Scientist: The target is the secretion system C-terminal sorting domain-containing protein from Ignavibacteriota.
Target sequence: MEQNYPNPFNPTTKIRFSVPSQLRGSSLSSNVTLKVFDIYGNEIATLVDGELNSGEHSVVFDATGLPIGEYFYRLSSPTFSQTKSMGIIK
Starting nanobody, numbered straight along the chain: DVQLVESGGGSVQAGGSLRLSCAASGKTYSLTLMGWFRQAPGKEREGVAAGYRSSGRTYYADSVKGRFTVSLDNAENTVYLQMNSLKPEDTALYYCAALNLEDYIVTSESLYDYWGQGTQVTVSS

Predicted structure:
């Protein structure tokens, strides 16, 4: 998973990530979540929740209405998770 | 592969002070963020304070701002919570939690991947 761009941002940013191949199922896909949290671990948003084909993906996160500050986004699958921080500015 | 052990809890009169410690062991070199949480009986667990190990930047819940101070000792892999001007409403089980931002695999439903067992703080009037 890549660092979001722009960072810091207002009000939108893009998050690029890869879904690895696996030797299961007929579609070469994985169940993936991409969630946004605040500093205290409150879930702010779910950007991805579902089965995605292997390969490159991207999503846009729109933070309109959220306070400025530090936030965290986490990509999770059955086999891995990765967390990065991002900054919301005015 | 990371273990967190809290200590320093106890009973104190209102207006008193306590200092909580959280010692980290295991793969601690990549821990980025450490935080303090608390849960009073019959209430949901809430965030109290957090700190970044590298920058020293800190965050506080409004209810403890100006009374509590988080600090880090990177040489000892320990985070502290200095609690001053304690009130009866500060009575809770206090937890240490930690997050690794650089990498990797933890199956957790919360942002913070590693949690201690908690230490009890009781503030009497």
């Amino acid at each position: 998973m890549e660092q979001n761009y722009p960072n810091p941002f207002n009000p939108t940013t893009k998050i690029r990530f890869s879904v690895p191949s696996q030797l299961r199922g007929s579609s070469l896909s994985s169940n993936v979540t991409l969630k946004v949290f605040d500093i205290y671990g409150n879930e702010i948003a779910t950007l991805v929740d579902g089965e995605l084909n292997s390969g490159e993906h991207s999503v846009v996160f729109d933070a309109t209405g959220l306070p400025i500050g530090e936030y965290f986004y986490r990509l999770s699958s059955p086999t891995f998770s990765q967390t990065k921080s991002m900054g919301i500015i005015k | 592969d990371v273990q967190l052990v809290e200590s320093g809890g106890g009973s104190v009169q209102a207006g008193g002070s306590l200092r909580l410690s959280c010692a980290a062991s295991g793969k601690t070199y990549s821990l980025t963020l450490m935080g303090w949480f608390r849960q009073a009986p019959g209430k949901e667990r809430e965030g109290v304070a957090a700190g970044y190990r590298s920058s020293g930047r800190t965050y506080y819940a409004d209810s403890v701002k100006g009374r509590f101070t988080v600090s880090l000792d990177n040489a000892e892999n320990t985070v502290y919570l200095q609690m001053n001007s304690l009130k009866p409403e500060d009575t809770a089980l206090y937890y240490c939690a930690a997050l690794n931002l650089e990498d990797y695999i933890v199956t957790s439903e919360s942002l913070y991947d590693y949690w201690g067992q908690g230490t009890q703080v009781t503030v009497s009037s």
Every structure and every effect on binding discussed here comes from computer models, and no experiment has checked any of them.

Scientist: The first step makes three replacements in the starting design, which serves as the template: glycine in place of Tyr52, asparagine in place of Arg57 and tryptophan in place of Tyr59. All three sit in CDR2. Tyr52 hydrogen-bonds to the target's Glu70 and lies against Glu70 and Phe72. Arg57 forms a salt bridge with Glu70, while Tyr59 touches Ile39 and hydrogen-bonds to Glu70. How does the trio fare?

Colleague: It ranks worse, so the template stays as it is. The model can't place the variant reliably, so there are no new contacts to read. A plausible reason is that Glu70, a negative charge, loses a positive partner in Arg57 and a polar one in Tyr52. The three changes came together, so the blame can't be divided.

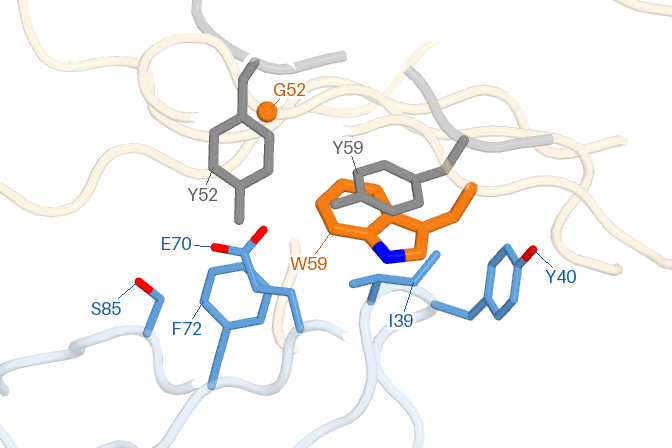
Close-up of glycine in place of Tyr52 and tryptophan in place of Tyr59, with old side chains gray, new ones orange and the target's Ile39, Tyr40, Glu70 and Phe72 in blue. The close-ups each come from a single predicted structure, whose polar contacts are dashed; some don't hold up in repeat predictions, and the text doesn't count them.

Scientist: The next step puts proline in place of Leu33 in CDR1, and isoleucine in place of Leu101 and phenylalanine in place of Ile105, both in CDR3. Leu33 rests on the target's Ile39 and Phe72, Leu101 on Phe72 and Thr83, and Ile105 on Thr79. Does reshuffling greasy side chains matter?

Colleague: Hardly: computed binding stays about level, and the template is kept. Pro33 still covers Ile39 and Phe72. Ile101 holds Phe72 but trades Thr83 for Lys84, and Phe105 adds Phe80 to Thr79. The likely reason is that all three replacements are still nonpolar, so the surface stays covered in much the same way.

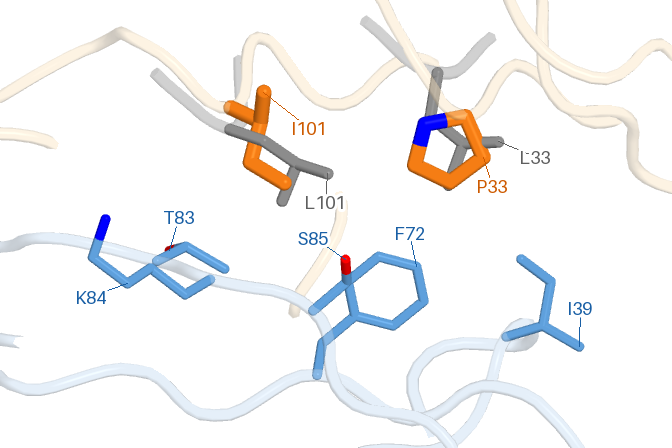
Close-up of proline in place of Leu33 and isoleucine in place of Leu101, with the target's Ile39, Phe72, Thr83 and Lys84.

Scientist: Now three CDR3 replacements: glycine in place of Leu101, histidine in place of Asp103 and isoleucine in place of Tyr112. Leu101 covers Phe72 and Thr83, and Asp103 only grazes Gln82. Tyr112 lies against Tyr40, and its side chain hydrogen-bonds to the backbone of Ile39.

Colleague: This one ranks far worse than the template, which doesn't change. The variant has no dependable placement, so its contacts are unknown. Glycine has no side chain to cover Phe72, and isoleucine can't make tyrosine's hydrogen bond. Either loss could contribute, but the step doesn't separate them.

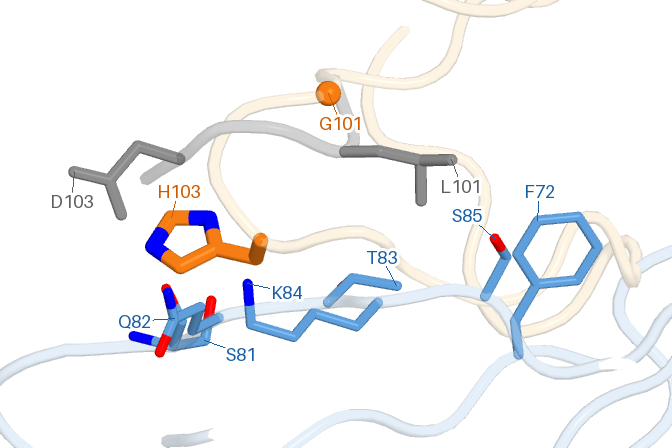
Close-up of glycine in place of Leu101 and histidine in place of Asp103, laid onto the earlier design's pose, with the target's Phe72, Gln82, Thr83 and Lys84.

Scientist: A single replacement next: glycine in place of Leu111, in CDR3. The leucine touches the target's Phe37, Gly41 and Phe72, and its backbone hydrogen-bonds to Arg74. What happens without that side chain?

Colleague: The replacement is predicted to weaken binding, and the template stands. Here too the model offers no trustworthy pose. With only one residue changed, though, the loss belongs to position 111. The likely cause is the missing nonpolar side chain, which had covered two phenylalanines.

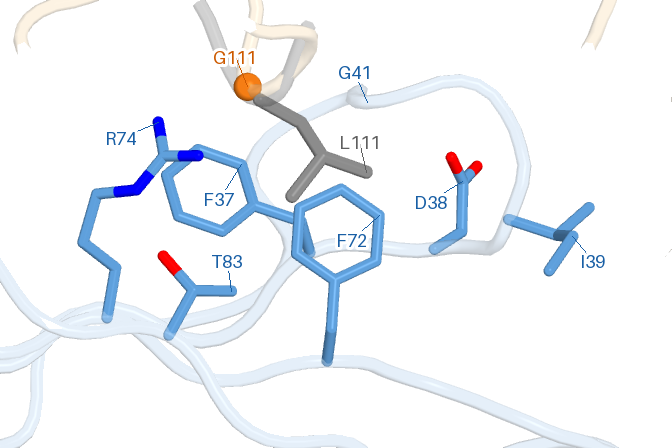
Close-up of glycine in place of Leu111, with the target's Phe37, Ile39, Gly41, Phe72 and Arg74.

Scientist: Another single change: proline in place of Val106, in CDR3. The valine makes only slight contact with the target's Ser81.

Colleague: Computed binding goes up, and Pro106 joins the template. The proline itself makes only light contact, with Thr79, Phe80 and Ser81. The clearer gains are at the binder's Glu102: its backbone now hydrogen-bonds to Gln82 and pairs with the backbone of Thr83, and it also rests against Lys84. The contacts don't show how a change at 106 brings that about.

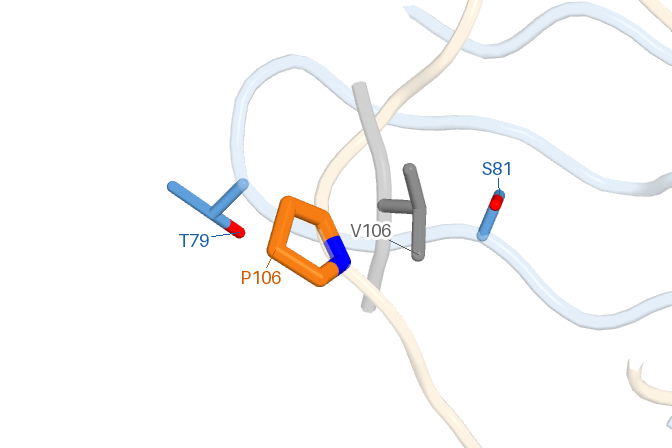
Close-up of proline in place of Val106, with the target's Thr79 and Ser81.

Scientist: On that template, three more CDR3 replacements: threonine in place of Ile105, glycine in place of Thr107 and glutamate in place of Ser110. Ile105 pairs backbone to backbone with Ser81. Thr107's side chain hydrogen-bonds to the backbones of Ser77 and Phe80, and Ser110's backbone hydrogen-bonds to Arg74. Does giving up Thr107's bonds cost anything?

Colleague: Not overall. The set ranks better, and all three are carried forward. Thr105 keeps the backbone pairing and adds a side-chain hydrogen bond to Ser81's backbone. Gly107 only skims residues 77 to 81, and Glu110 keeps its backbone bond to Arg74. Nearby, Leu99 now reaches Thr83, while Leu33 and Tyr52 let go of Phe72. Threonine's polar side chain may help where isoleucine had nothing to offer, but the gain belongs to the set.

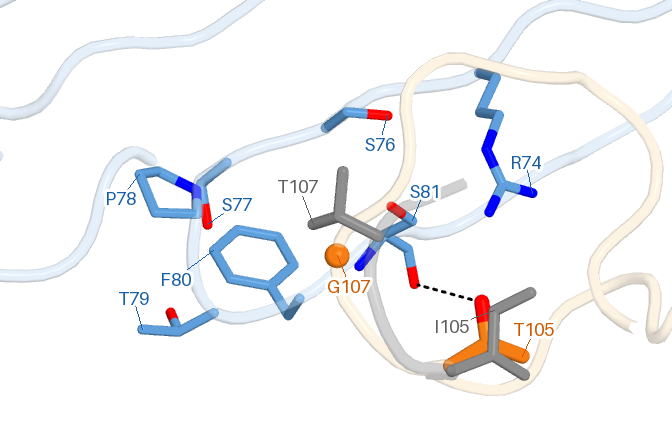
Close-up of threonine in place of Ile105 and glycine in place of Thr107, with the target's Ser77, Thr79, Phe80 and Ser81.

Scientist: The next step puts valine in place of Ala50 and asparagine in place of Tyr59, both in CDR2, and lysine in place of Leu99 in CDR3. Ala50 touches Ile39. Tyr59 does too, and hydrogen-bonds to Glu70. Leu99 lies against Phe72 and Thr83.

Colleague: Together they rank worse, and the template is unchanged. Val50 touches Ile39 and also Tyr40. Asn59 keeps Ile39 but loses the bond to Glu70. Lys99 hydrogen-bonds to Thr83 but gives up Phe72 and brings its positive charge close to the target's Arg74. That repulsion is a reasonable suspect, though not an isolated one. Glu102's backbone bonds to Gln82 and Thr83 also disappear.

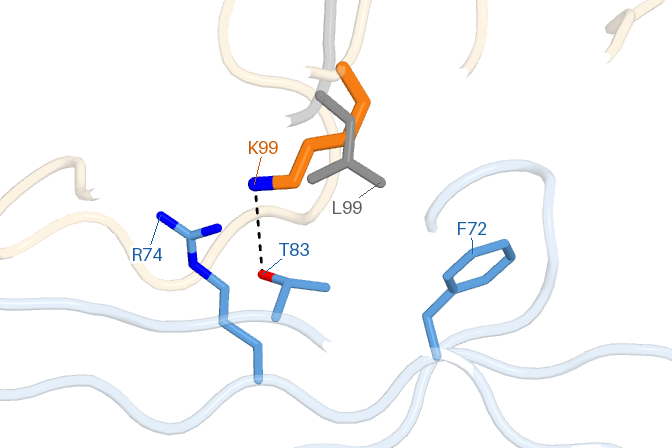
Close-up of lysine in place of Leu99, with the target's Phe72, Arg74 and Thr83.

Scientist: What about histidine in place of Tyr52, tryptophan in place of Tyr59 and alanine in place of Leu99? In the template, both tyrosines hydrogen-bond to Glu70, and Leu99 covers Phe72 and Thr83.

Colleague: That trio is predicted to bind far worse, so nothing is carried forward. No pose is reliable enough to show what the new residues do. Alanine is much smaller than leucine and probably leaves Phe72 and Thr83 less covered, but the tyrosine changes could matter just as much.

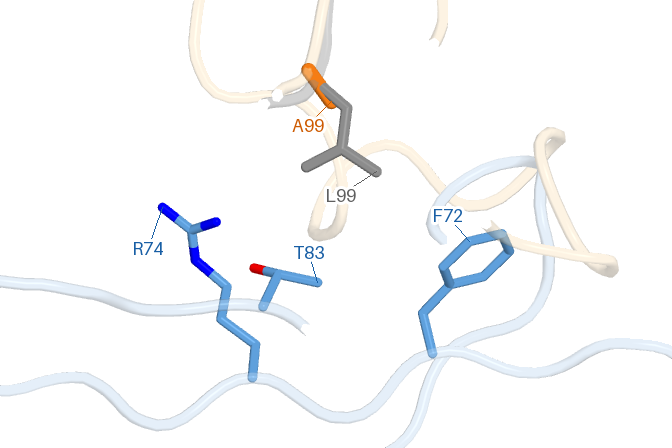
Close-up of alanine in place of Leu99, laid onto the earlier design's pose, with the target's Phe72, Arg74 and Thr83.

Scientist: Next come asparagine in place of Tyr52, glycine in place of Glu102 and tyrosine in place of Leu111. Tyr52 bonds to Glu70. Glu102 forms a salt bridge with Lys84 besides its backbone bonds to Gln82 and Thr83. Leu111 covers Phe37, Gly41 and Phe72.

Colleague: Computed binding goes down sharply, and the template holds. The variant's position is too uncertain to read contacts from. One likely cost is the salt bridge, since glycine has no charge to offer Lys84. How much each replacement contributes can't be told.

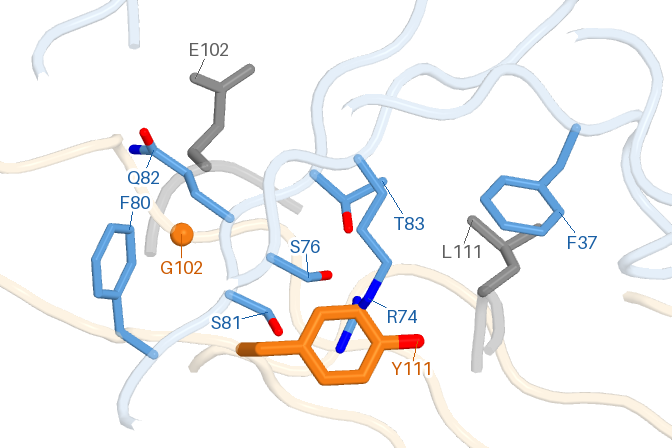
Close-up of glycine in place of Glu102 and tyrosine in place of Leu111, laid onto the earlier design's pose, with the target's Phe37, Arg74, Gln82 and Thr83.

Scientist: Now one replacement in CDR1: arginine in place of Leu33, which rests on Ile39. Could a longer side chain find more to hold?

Colleague: It does find more, yet it ranks far worse, and the template keeps Leu33. Arg33 touches Ile39 and Phe72, and its side chain hydrogen-bonds to Ile39's backbone. Meanwhile Ala50 loses Ile39, and Tyr112 loses its own bond to that backbone. The likely reason is that a charged group is costly to bury against nonpolar residues. Here, extra contacts don't mean stronger predicted binding.

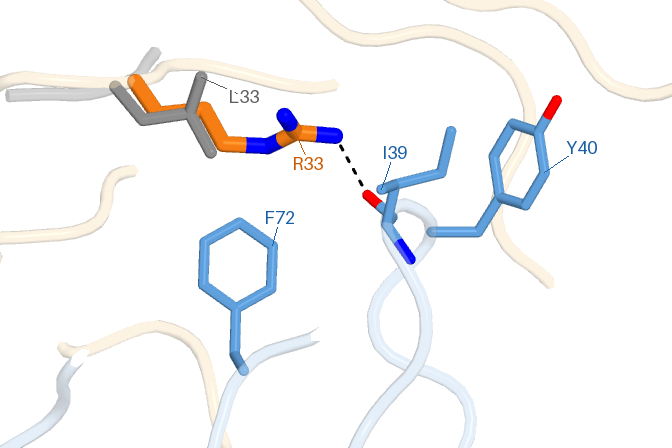
Close-up of arginine in place of Leu33, with the target's Ile39, Tyr40 and Phe72.

Scientist: Back to position 106, with glycine in place of Pro106. The proline's backbone hydrogen-bonds to Ser81.

Colleague: The two rank about the same, so the template keeps its proline. Gly106 makes the same backbone bond, which needs no particular side chain. Thr105 loses its side-chain bond to Ser81's backbone with no clear penalty, so that bond doesn't look decisive.

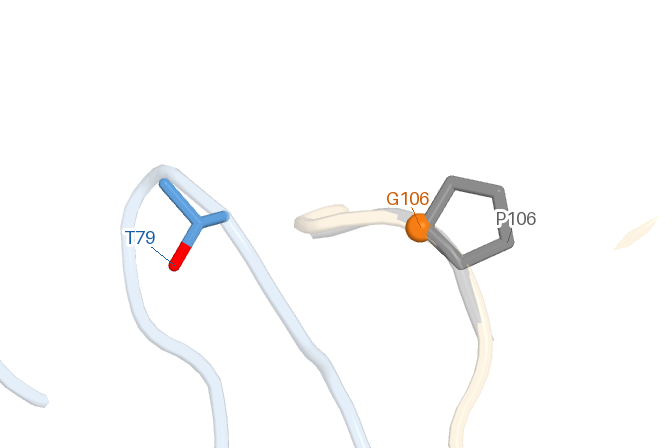
Close-up of glycine in place of Pro106, with the target's Thr79.

Scientist: Then isoleucine in place of Tyr112, this time alone. The tyrosine's side chain hydrogen-bonds to the backbone of Ile39.

Colleague: On its own it still ranks far worse, and the template retains Tyr112. Ile112 has no steady contact with the target. Leu33 and Ala50 also come away from Ile39, and Ala61 loses its backbone bond to Tyr40. Isoleucine has no polar group to replace tyrosine's hydrogen bond, which probably accounts for part of the drop.

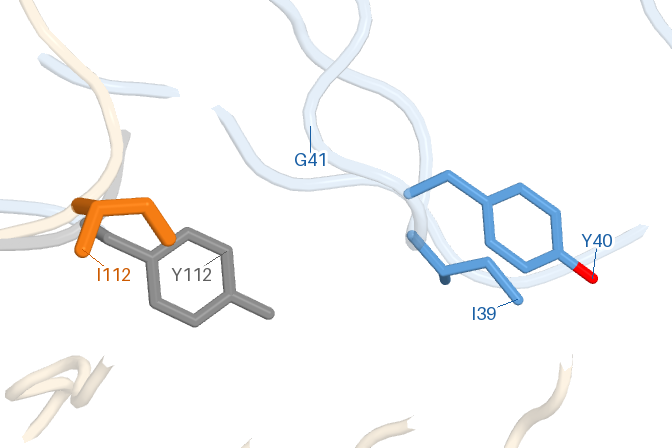
Close-up of isoleucine in place of Tyr112, with the target's Ile39, Tyr40 and Gly41.

Scientist: The next step combines isoleucine in place of Leu33, aspartate in place of Glu102 and glycine in place of Asp103. Leu33 rests on Ile39, Glu102 has its salt bridge to Lys84 and its backbone bonds, and Asp103 skims Ser81 and Gln82.

Colleague: This set is predicted to strengthen binding, and all three enter the template. Ile33 now lies against Phe72 instead of Ile39. Asp102 keeps the salt bridge and both backbone bonds, and Gly103 still makes only light contact. Tyr59 gains Tyr40, and Leu111 gains Ile39. The replacements at 33 and 102 preserve nonpolar character and negative charge, which fits the result, but none can be credited alone.

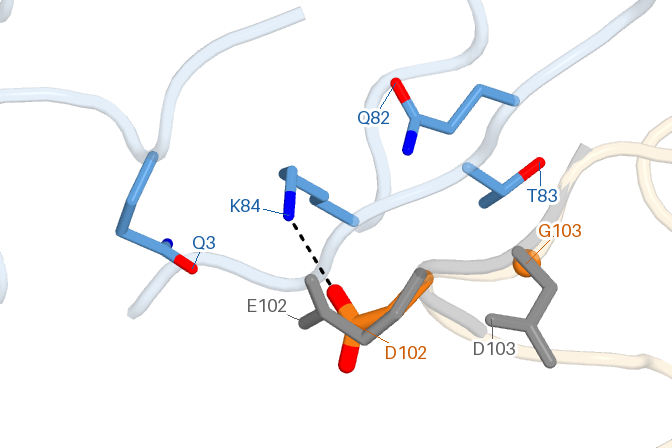
Close-up of aspartate in place of Glu102 and glycine in place of Asp103, with the target's Gln82, Thr83 and Lys84.

Scientist: From there, glycine in place of Leu101, leucine in place of Tyr104 and asparagine in place of Glu109. Leu101 covers Phe72, Thr83 and Lys84. Tyr104 touches Phe80 and Gln82, and Glu109 touches Thr33 and forms a salt bridge with Lys35.

Colleague: The result ranks far worse, and the template is untouched. Gly101 just brushes Thr83, Leu104 keeps Gln82 but not Phe80, and Asn109 swaps the salt bridge for a hydrogen bond to Thr33. Asp102 also loses its backbone pairing with Thr83. Lost nonpolar cover and lost charge pairing both fit the drop, in unknown shares.

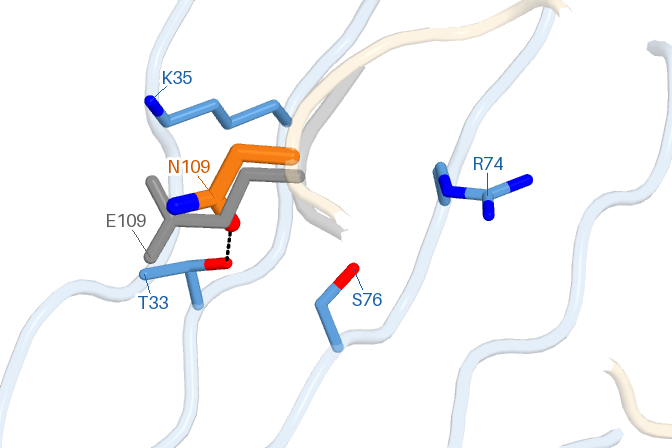
Close-up of asparagine in place of Glu109, with the target's Thr33, Lys35, Arg74 and Ser76.

Scientist: And tyrosine in place of Leu99, arginine in place of Gly103 and lysine in place of Asp113? Leu99 touches Thr83, Gly103 makes slight contact with residues 81 to 83, and Asp113 forms a salt bridge with Arg74.

Colleague: These are predicted to bind far worse, and the template stays put. The model gives no firm placement for them. Lys113 would set a positive charge against Arg74 where a negative one had been, a likely contributor among three.

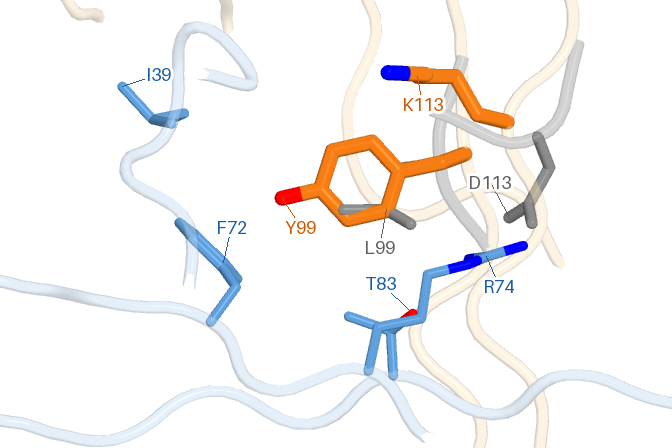
Close-up of tyrosine in place of Leu99 and lysine in place of Asp113, laid onto the earlier design's pose, with the target's Ile39, Phe72, Arg74 and Thr83.

Scientist: Position 106 again, now with tyrosine in place of Pro106. The proline lightly touches Arg74, Phe80 and Ser81.

Colleague: No real change in rank, and the template keeps Pro106. Tyr106 makes the same light contacts. With so little contact there, the size of the side chain probably matters little.

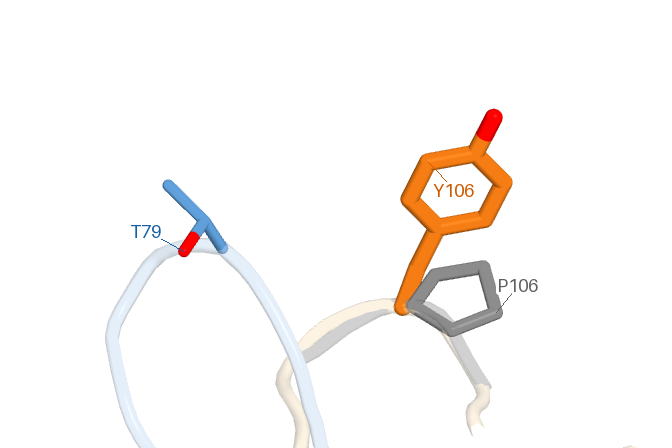
Close-up of tyrosine in place of Pro106, with the target's Thr79.

Scientist: So which design comes out on top overall?

Colleague: The template as it now stands, with Ile33, Asp102, Gly103, Thr105, Pro106, Gly107 and Glu110. It ranks far better than the starting design, and its predicted interface is confident.
Final sequence: DVQLVESGGGSVQAGGSLRLSCAASGKTYSLTIMGWFRQAPGKEREGVAAGYRSSGRTYYADSVKGRFTVSLDNAENTVYLQMNSLKPEDTALYYCAALNLDGYTPGSEELYDYWGQGTQVTVSS

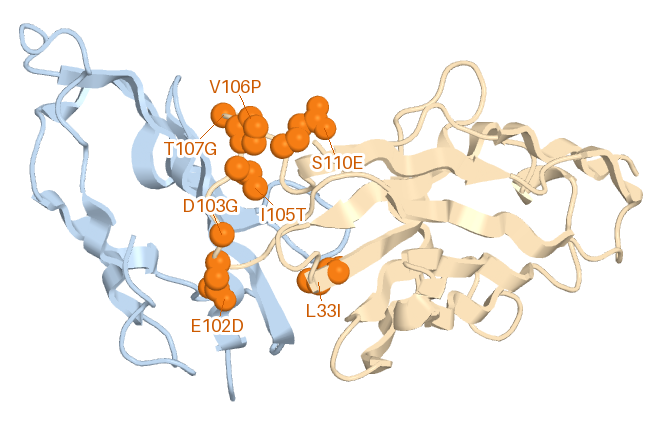
The whole final complex, with the target pale blue, the binder pale orange and the side chains that differ from the start shown as orange spheres.

Scientist: What does this target want from a binder?

Colleague: The predictions favor a nonpolar patch ringed by matched charges. For the target's Ile39 and Phe72, they favor leucine or isoleucine at 33 and leucine at 111; arginine at 33 and glycine at 111 each fail alone. Leucine also looks best at 99 and 101, with less certainty: every replacement at 99, and glycine at 101, lost only in company, while isoleucine at 101 sat in a set that held level.

Tyrosine at 112 is the clearest polar need, since isoleucine there fails by itself. Tyrosines at 52 and 59 suit Glu70, but their replacements were never tested singly. Acidic residues suit 102, facing Lys84, 109, facing Lys35, and 113, facing Arg74, again on evidence from combined changes.

Position 106 is forgiving: proline, glycine and tyrosine rank alike, though valine ranked below proline for reasons the contacts don't show. The things to avoid are a charge buried at 33, added positive charge near Arg74, and glycine where a side chain covers Phe72.